The target was a DUF3806 domain-containing protein from Catenulispora: MTSRTKPGGGETGEDMSLPEALAAELTRIAEQYRRLPHSKFALRLEPYGDRARAGHWLASQLTALAQGIESWDSPRPPVWRELPVLGVFALGDQIAVVGNDLLSAYRSLKDPHGILVWTPGEGRVPADEAMAAVLESATALRLAL

The starting design was an 81-residue minibinder: MSVEELFDELIEEALNAKDIEALKSRLKEELEKMSDEDAEKFYFKLLRLRNKPDLDAEKFKNVREFIEFFMDLYAERRRRR

Folding the sequences together gives this model.
């Protein structure tokens, strides 16, 4: 086995943590939406329907997990909410805002591996597993755009 | 007046408004006076506010209408930049 792995690869610094990876994906996605010409938001994008719907769907996933994390110590799930529609000109900015809300909520958790958070339809799951699922959704959207 | 103080004042006025049209006229005047930086700060404060689930409640109807009016004005301003 080659020894080209960095010698200190097992300590505090990993290549990229879940919140760092999600932040990078959301930055790319938000910028893609900010630069998207108005006429291109209605273009078809499967499986989402179109680019506008895809962005709103992702923003709603981010909002829901932020709600679930912020309510982790509540005996009941939050009332789940979709992102308000404010016009496509704002969609990239909305993704950035709700993405930062999610990242802030996640980073405030003292034990993301042990803390269970609320999710729509799945009850309570470990916070890091919920984040990994959202990261996969964000990556899939970035690749589809 | 700072963007933060103006934001708080206009939102409170929207909550209590008897005449939303007067508030919209004031917002138009205030937006015209703002630098691009201040207008962008105000815009993001409204985005964060609107994203709160509590704002869907009926008692915030005027605030939602105020925000929608701002979004139309700001979209036009941002196109001109």
């Amino acid at each position: 086995m080659t020894s080209r792995t960095k010698p200190g690869g097992g300590e505090t610094g990993e290549d990229m943590s879940l919140p760092e990876a999600l932040a990078a994906e959301l930055t790319r996605i938000a910028e893609q939406y900010r630069r998207l010409p108005h006429s291109k938001f209605a273009l078809r994008l499967e499986p989402y329907g179109d680019r506008a719907r895809a962005g709103h769907w992702l923003a709603s996933q981010l909002t829901a997990l932020a709600q679930g994390i912020e309510s982790w110590d509540s005996p009941r799930p939050p009332v789940w909410r979709e992102l308000p529609v404010l016009g496509v000109f704002a969609l990239g900015d909305q993704i950035a805002v709700v993405g930062n809300d999610l990242l802030s909520a996640y980073r405030s958790l003292k034990d993301p591996h042990g803390i269970l958070v609320w999710t729509p339809g799945e009850g309570r799951v470990p916070a890091d597993e919920a984040m990994a699922a959202v990261l996969e959704s964000a990556t899939a959207l970035r690749l589809a755009l | 007046m700072s963007v933060e103080e103006l934001f708080d004042e206009l939102i409170e006025e929207a909550l209590n408004a008897k005449d939303i049209e007067a508030l919209k006229s004031r917002l138009k005047e205030e937006l015209e006076k703002m630098s691009d930086e201040d207008a962008e700060k105000f815009y993001f404060k409204l985005l964060r506010l609107r994203n709160k689930p509590d704002l869907d409640a009926e008692k915030f109807k005027n605030v939602r209408e105020f925000i929608e009016f701002f979004m139309d004005l700001y979209a036009e301003r941002r196109r001109r930049r």

The site combined a helical surface, bearing target Phe89, Asp93 and Val97, with a loop bearing Arg81, Pro84 and Leu86. From the binder's third helix, Tyr43, Phe44 and Leu47 surrounded target Asp93, while Arg50 lay against the target loop. The binder's following loop met target Arg81, and its fourth helix covered target Phe89. All structures and binding effects described here were computed, not measured.

## Round 1: P53N

For the P53N variant, the predicted strength of binding persisted. Binder Pro53, in the loop, had rested against target Arg81, which asparagine only grazed. Binder Arg50 and Lys52 lost their backbone hydrogen bonds to that arginine, but Lys52 gained salt bridges to target Glu70 and Asp101, perhaps in compensation. The starting design remained the running best.

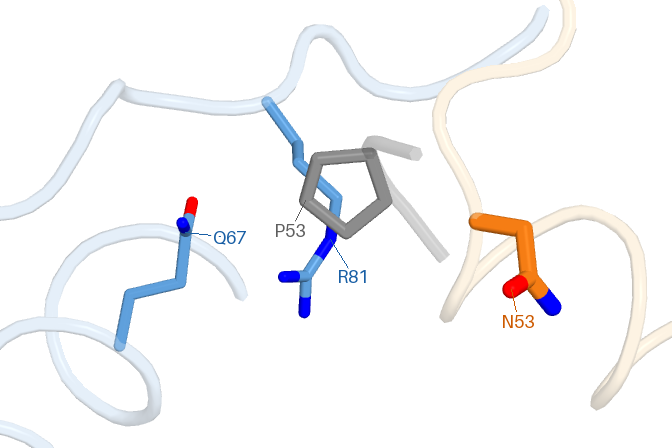
P53N near target Gln67 and Arg81, with the old side chain gray, the new one orange and target residues blue. In every panel, a dashed line is a polar contact in that particular model; a bond that most other predictions lack is treated as absent in the text.

## Round 2: A57G

In this model, A57G appeared to leave the binder worse at binding the target. Neither residue made steady target contact from this loop position, so the contacts offered no explanation, though glycine may have loosened the loop. Alanine stayed.

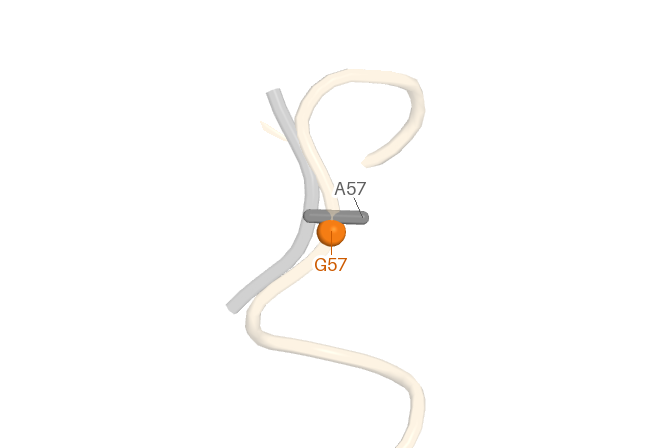
A57G, with no target residue near enough to draw.

## Round 3: L47P+D56G

With L47P+D56G in place, the binder was predicted to fall far short of the running best. Binder Leu47 had packed against target Asp93, and binder Asp56 had formed a salt bridge with target Arg81. The variant could not be placed reliably and was dropped. Proline may have distorted the third helix, and glycine removed a loop charge, but their effects could not be separated.

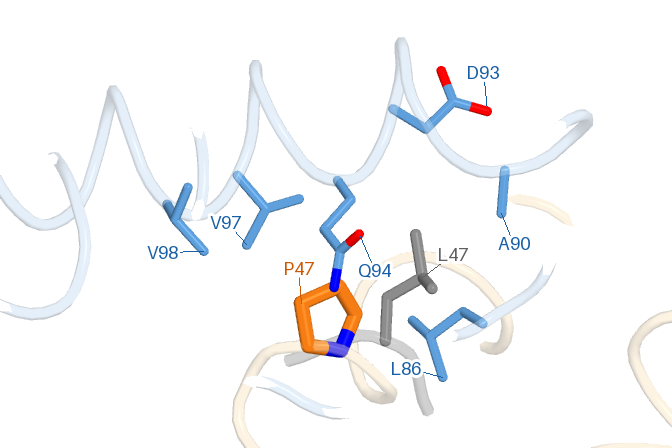
L47P among target Leu86, Ala90, Asp93, Gln94, Val97 and Val98.

## Round 4: R50Y

For the R50Y variant, computed binding strength shrank sharply. Tyrosine still lay against target Pro84 and Leu86, and it removed a positive charge beside target Arg81, but the backbone hydrogen bond to that residue disappeared. Any relief from repulsion apparently counted for little, and arginine was retained.

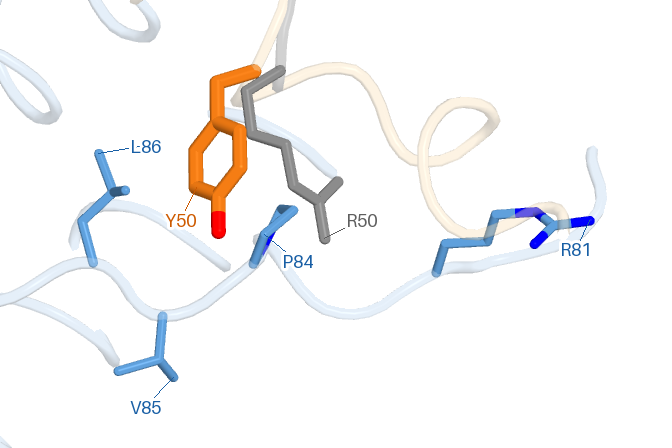
R50Y beside target Arg81, Pro84, Val85 and Leu86.

## Round 5: Y43K+P53M

In this model, Y43K+P53M left the binder much worse at binding. Binder Tyr43 had contacted target Phe89 and hydrogen-bonded to Asp93. Lysine formed a salt bridge with that aspartate, but gave up Phe89 and brought a like charge near target Arg34. Binder Met53, meanwhile, lacked proline's contact with target Arg81. Either loss of packing could have mattered, and the pair was discarded.

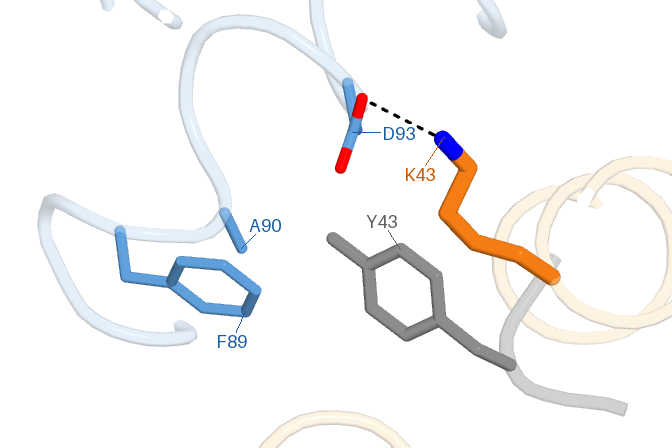
Y43K with target Phe89, Ala90 and Asp93.

## Round 6: K52Q+Y74E

With K52Q+Y74E, the binder was expected to underperform the running best by a wide margin. Binder Lys52 had made a backbone hydrogen bond to target Arg81, and binder Tyr74 had leaned on target Phe89 from the fourth helix. No trustworthy bound arrangement emerged. Glutamate would plausibly suit that aromatic neighbour poorly, although it was not tested alone. Neither mutation was kept.

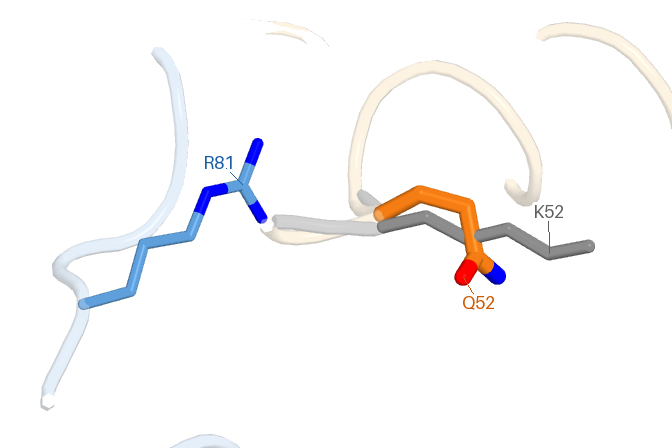
K52Q near target Arg81, with the variant superimposed on the earlier design's pose.

## Round 7: M71I

For the M71I variant, predicted binding strength grew. In the binder's fourth helix, Met71 had touched target Phe89, whereas isoleucine settled against target Leu86. Binder Arg48 also gained contact with target Val97, and binder Arg78 with target Arg34, despite their like charges. A compact, branched hydrophobic side chain may have seated the helices better. This variant became the running best.

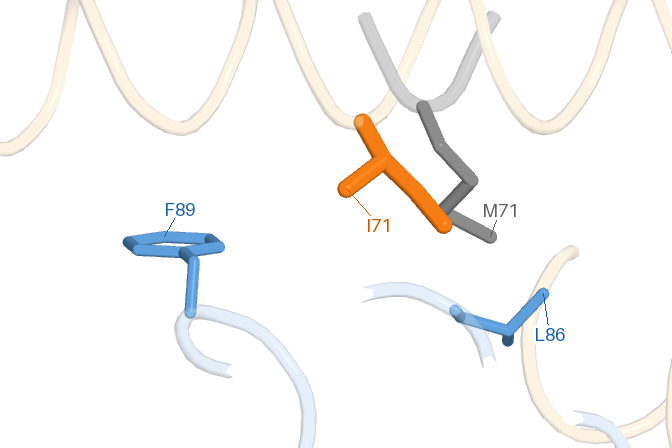
M71I beside target Leu86 and Phe89.

## Round 8: L27I+N51H

In this model, L27I+N51H appeared to make the binder better at binding. Binder Asn51, at the end of the third helix, had offered only a backbone hydrogen bond to target Arg81. Histidine kept it, nestled against target Leu83, Pro84, Gln94 and Val97, and hydrogen-bonded to Gln94. Its polar ring seemed well suited to this partly hydrophobic patch. Binder position 27, in the second helix, made no lasting target contact with either residue, but could have contributed indirectly. Both mutations were carried forward.

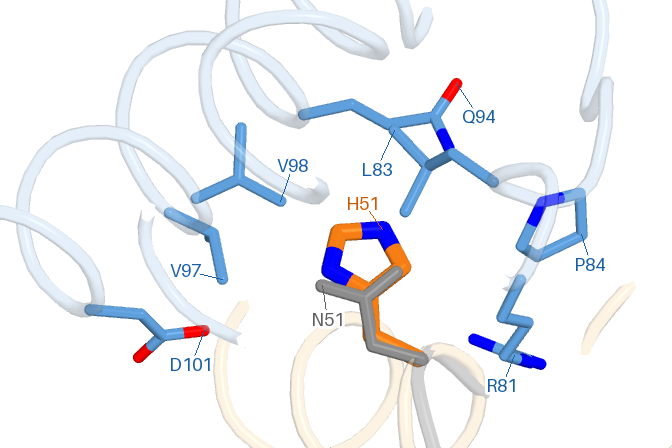
N51H among target Arg81, Leu83, Pro84, Gln94, Val97, Val98 and Asp101.

## Round 9: I71K

With I71K in place, the binder was predicted to underperform the running best. Lysine preserved the packing against target Leu86 and added a hydrogen bond to its backbone. That bond probably did not repay the cost of putting a charge on a hydrophobic surface. Isoleucine stayed.

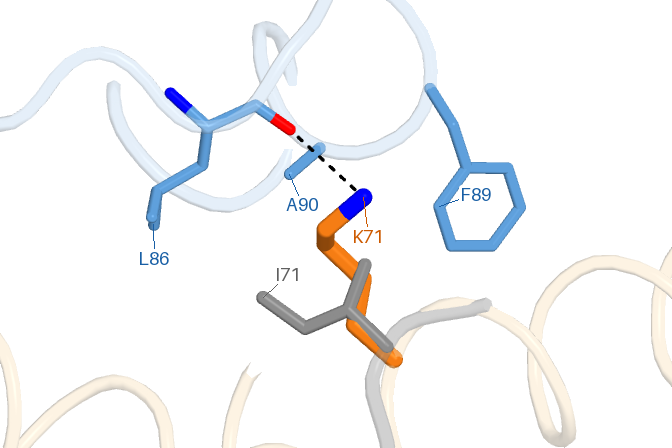
I71K with target Leu86, Phe89 and Ala90.

## Round 10: L47N

For the L47N variant, modelled binding strength fell steeply. Binder Leu47 by now lay against both target Asp93 and Val97, and with asparagine the binder's placement became uncertain. A small polar amide presumably could not replace leucine's hydrophobic bulk or its support of the helix. The mutation was rejected.

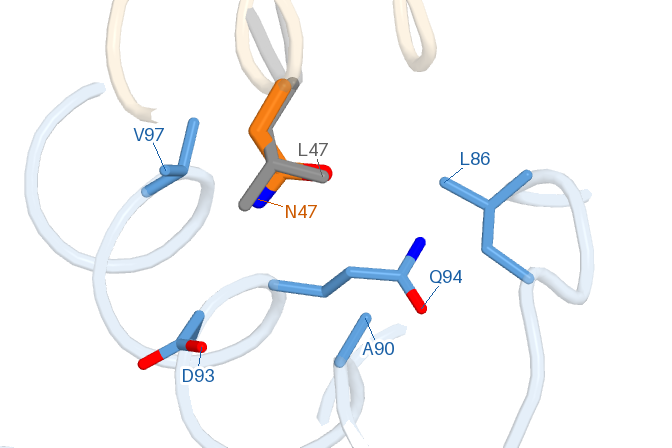
L47N, overlaid on the earlier design's pose, with target Leu86, Ala90, Asp93, Gln94 and Val97.

## Round 11: P53N

Modelled on the updated running best, P53N left the binder no better or worse at binding. Asparagine again only brushed target Arg81, where proline had packed. Binder Asp56 lost its salt bridge to that arginine while binder Lys52 gained one to target Glu70, possibly an even trade. Proline remained.

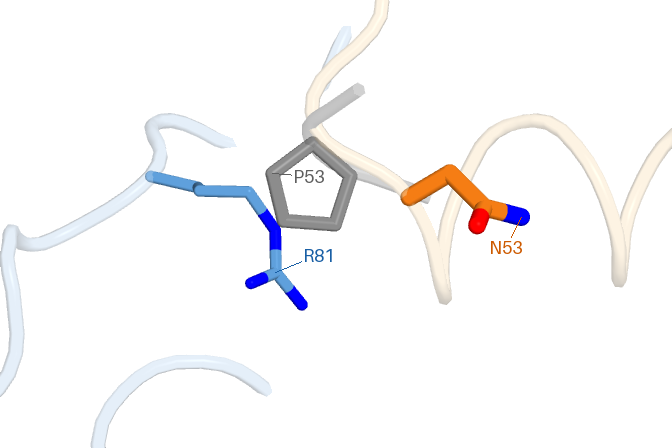
P53N beside target Arg81.

## Round 12: L46F+K52R

With L46F+K52R, the binder was predicted to trail far behind the running best. Neither residue at position 46, in the third helix, held a target contact, and binder Arg52 preserved the backbone hydrogen bond to target Arg81. Binder His51 did lose touch with target Leu83. The bulkier phenylalanine might have shifted the helix, but the contacts hardly explained so large a drop. Both mutations were set aside.

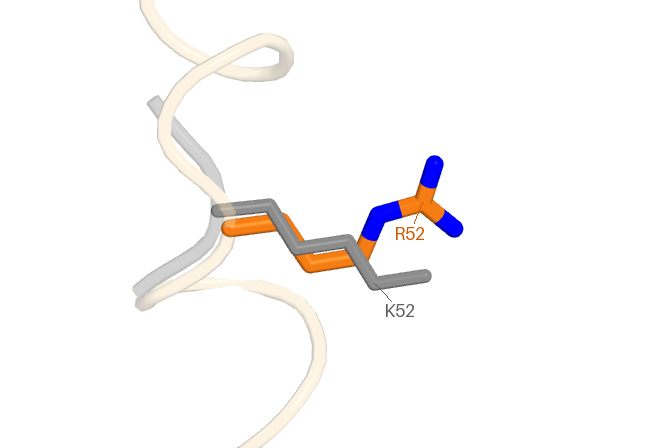
K52R, with no target residue within drawing range.

## Round 13: K52F

For the K52F variant, computed binding strength held roughly steady. Phenylalanine made no stable target contact, and target Arg81 lost both its backbone hydrogen bond with this position and its salt bridge with binder Asp56. Those loop interactions therefore seemed dispensable. The running best was unchanged.

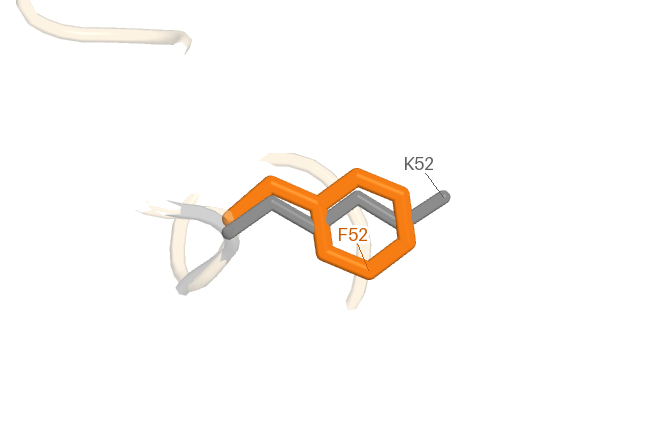
K52F, with no target residue close enough to show.

## Round 14: R26E+K52R

In this model, R26E+K52R made the binder far worse at binding. Binder position 26 had no steady target contact before or after, and Arg52 lacked lysine's backbone hydrogen bond to target Arg81. Since K52F had shed that bond harmlessly, the contacts did not account for the result. Reversing a charge on the second helix might have disturbed the binder itself, though an effect of Arg52 could not be excluded. The pair was dropped.

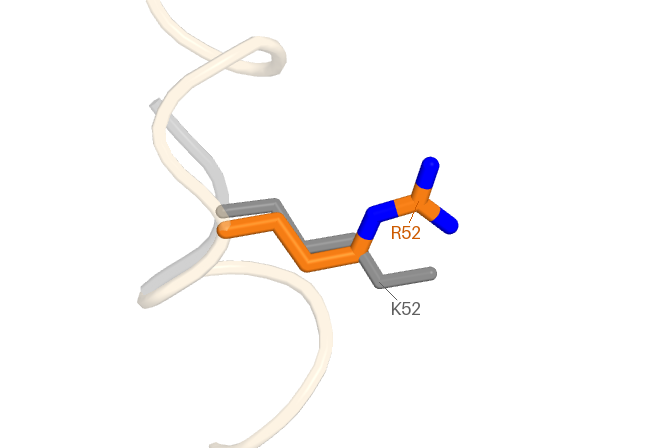
K52R, without any target residue near enough to include.

## Round 15: R50H

With R50H in place, the binder was expected to underperform the running best severely. Histidine retained the contacts with target Pro84 and Leu86 and removed the like charge near target Arg81, while binder Asp56 lost its salt bridge there. Both rings tried at this position had now fared poorly, suggesting that arginine's length, flexibility or charge mattered in a way the contacts did not reveal. Arginine stayed.

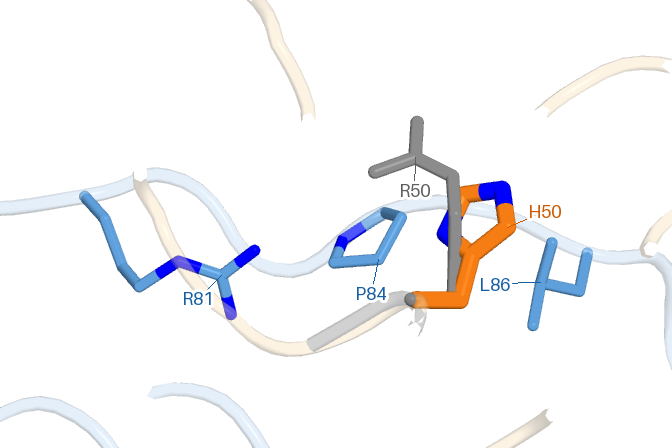
R50H near target Arg81, Pro84 and Leu86.

## Round 16: R50H+K52R

For the R50H+K52R variant, predicted binding strength shrank greatly. Binder His50 still rested on target Pro84 and Leu86, but binder Arg52 made no steady contact, and the salt bridge from binder Asp56 to target Arg81 was again absent. R50H alone had sufficed for a large loss, and K52R did not rescue it. Neither was adopted.

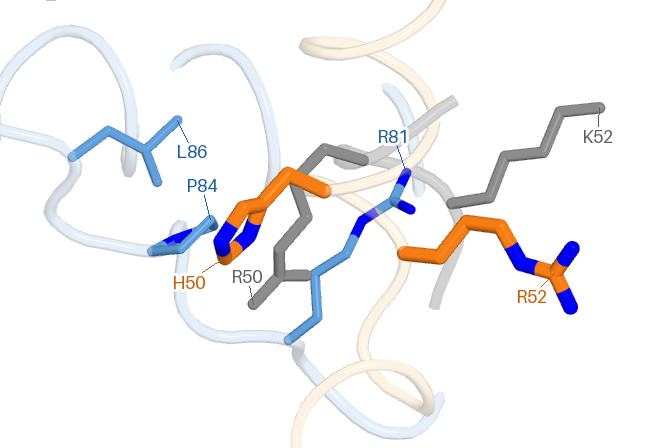
R50H+K52R with target Arg81, Pro84 and Leu86.

## The resulting design

The overall best carried L27I+N51H+M71I and was predicted to outbind the start, with a confidently modelled interface: MSVEELFDELIEEALNAKDIEALKSRIKEELEKMSDEDAEKFYFKLLRLRHKPDLDAEKFKNVREFIEFFIDLYAERRRRR

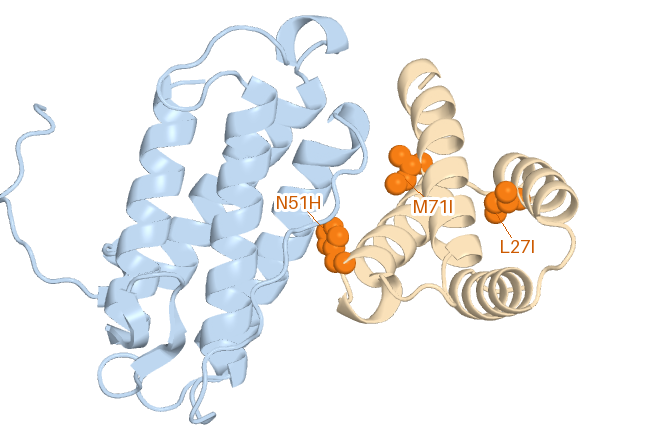
The whole final complex, with the target pale blue, the binder pale orange and side chains that differ from the start as orange spheres.

## What this target wants

The predictions favored a hydrophobic and aromatic face on the binder's third helix. Tyr43, Phe44 and Leu47 together covered target Phe89, Asp93 and Val97, with the tyrosine hydrogen-bonding to the aspartate. Farther along, they preferred binder Arg50 against target Pro84 and Leu86, despite the nearby positive charge. Binder His51, introduced together with Ile27, supplied a ring that both packed and hydrogen-bonded at target Gln94.

On the fourth helix, they favored a branched hydrophobic residue, Ile71, against target Leu86. Binder Tyr74, Ala75 and Arg78 covered target Phe89, and Arg78 also paired with target Asp93.

Binder loop positions 52 and 53 tolerated some change without benefit. The predictions argued against asparagine at binder position 47, rings at 50, glycine at 57 and lysine at 71. Charges at 43 or 74, proline at 47 and arginine at 52 were also suspect, though tested only in pairs. An added hydrogen bond or salt bridge was not, by itself, a sign of stronger predicted binding.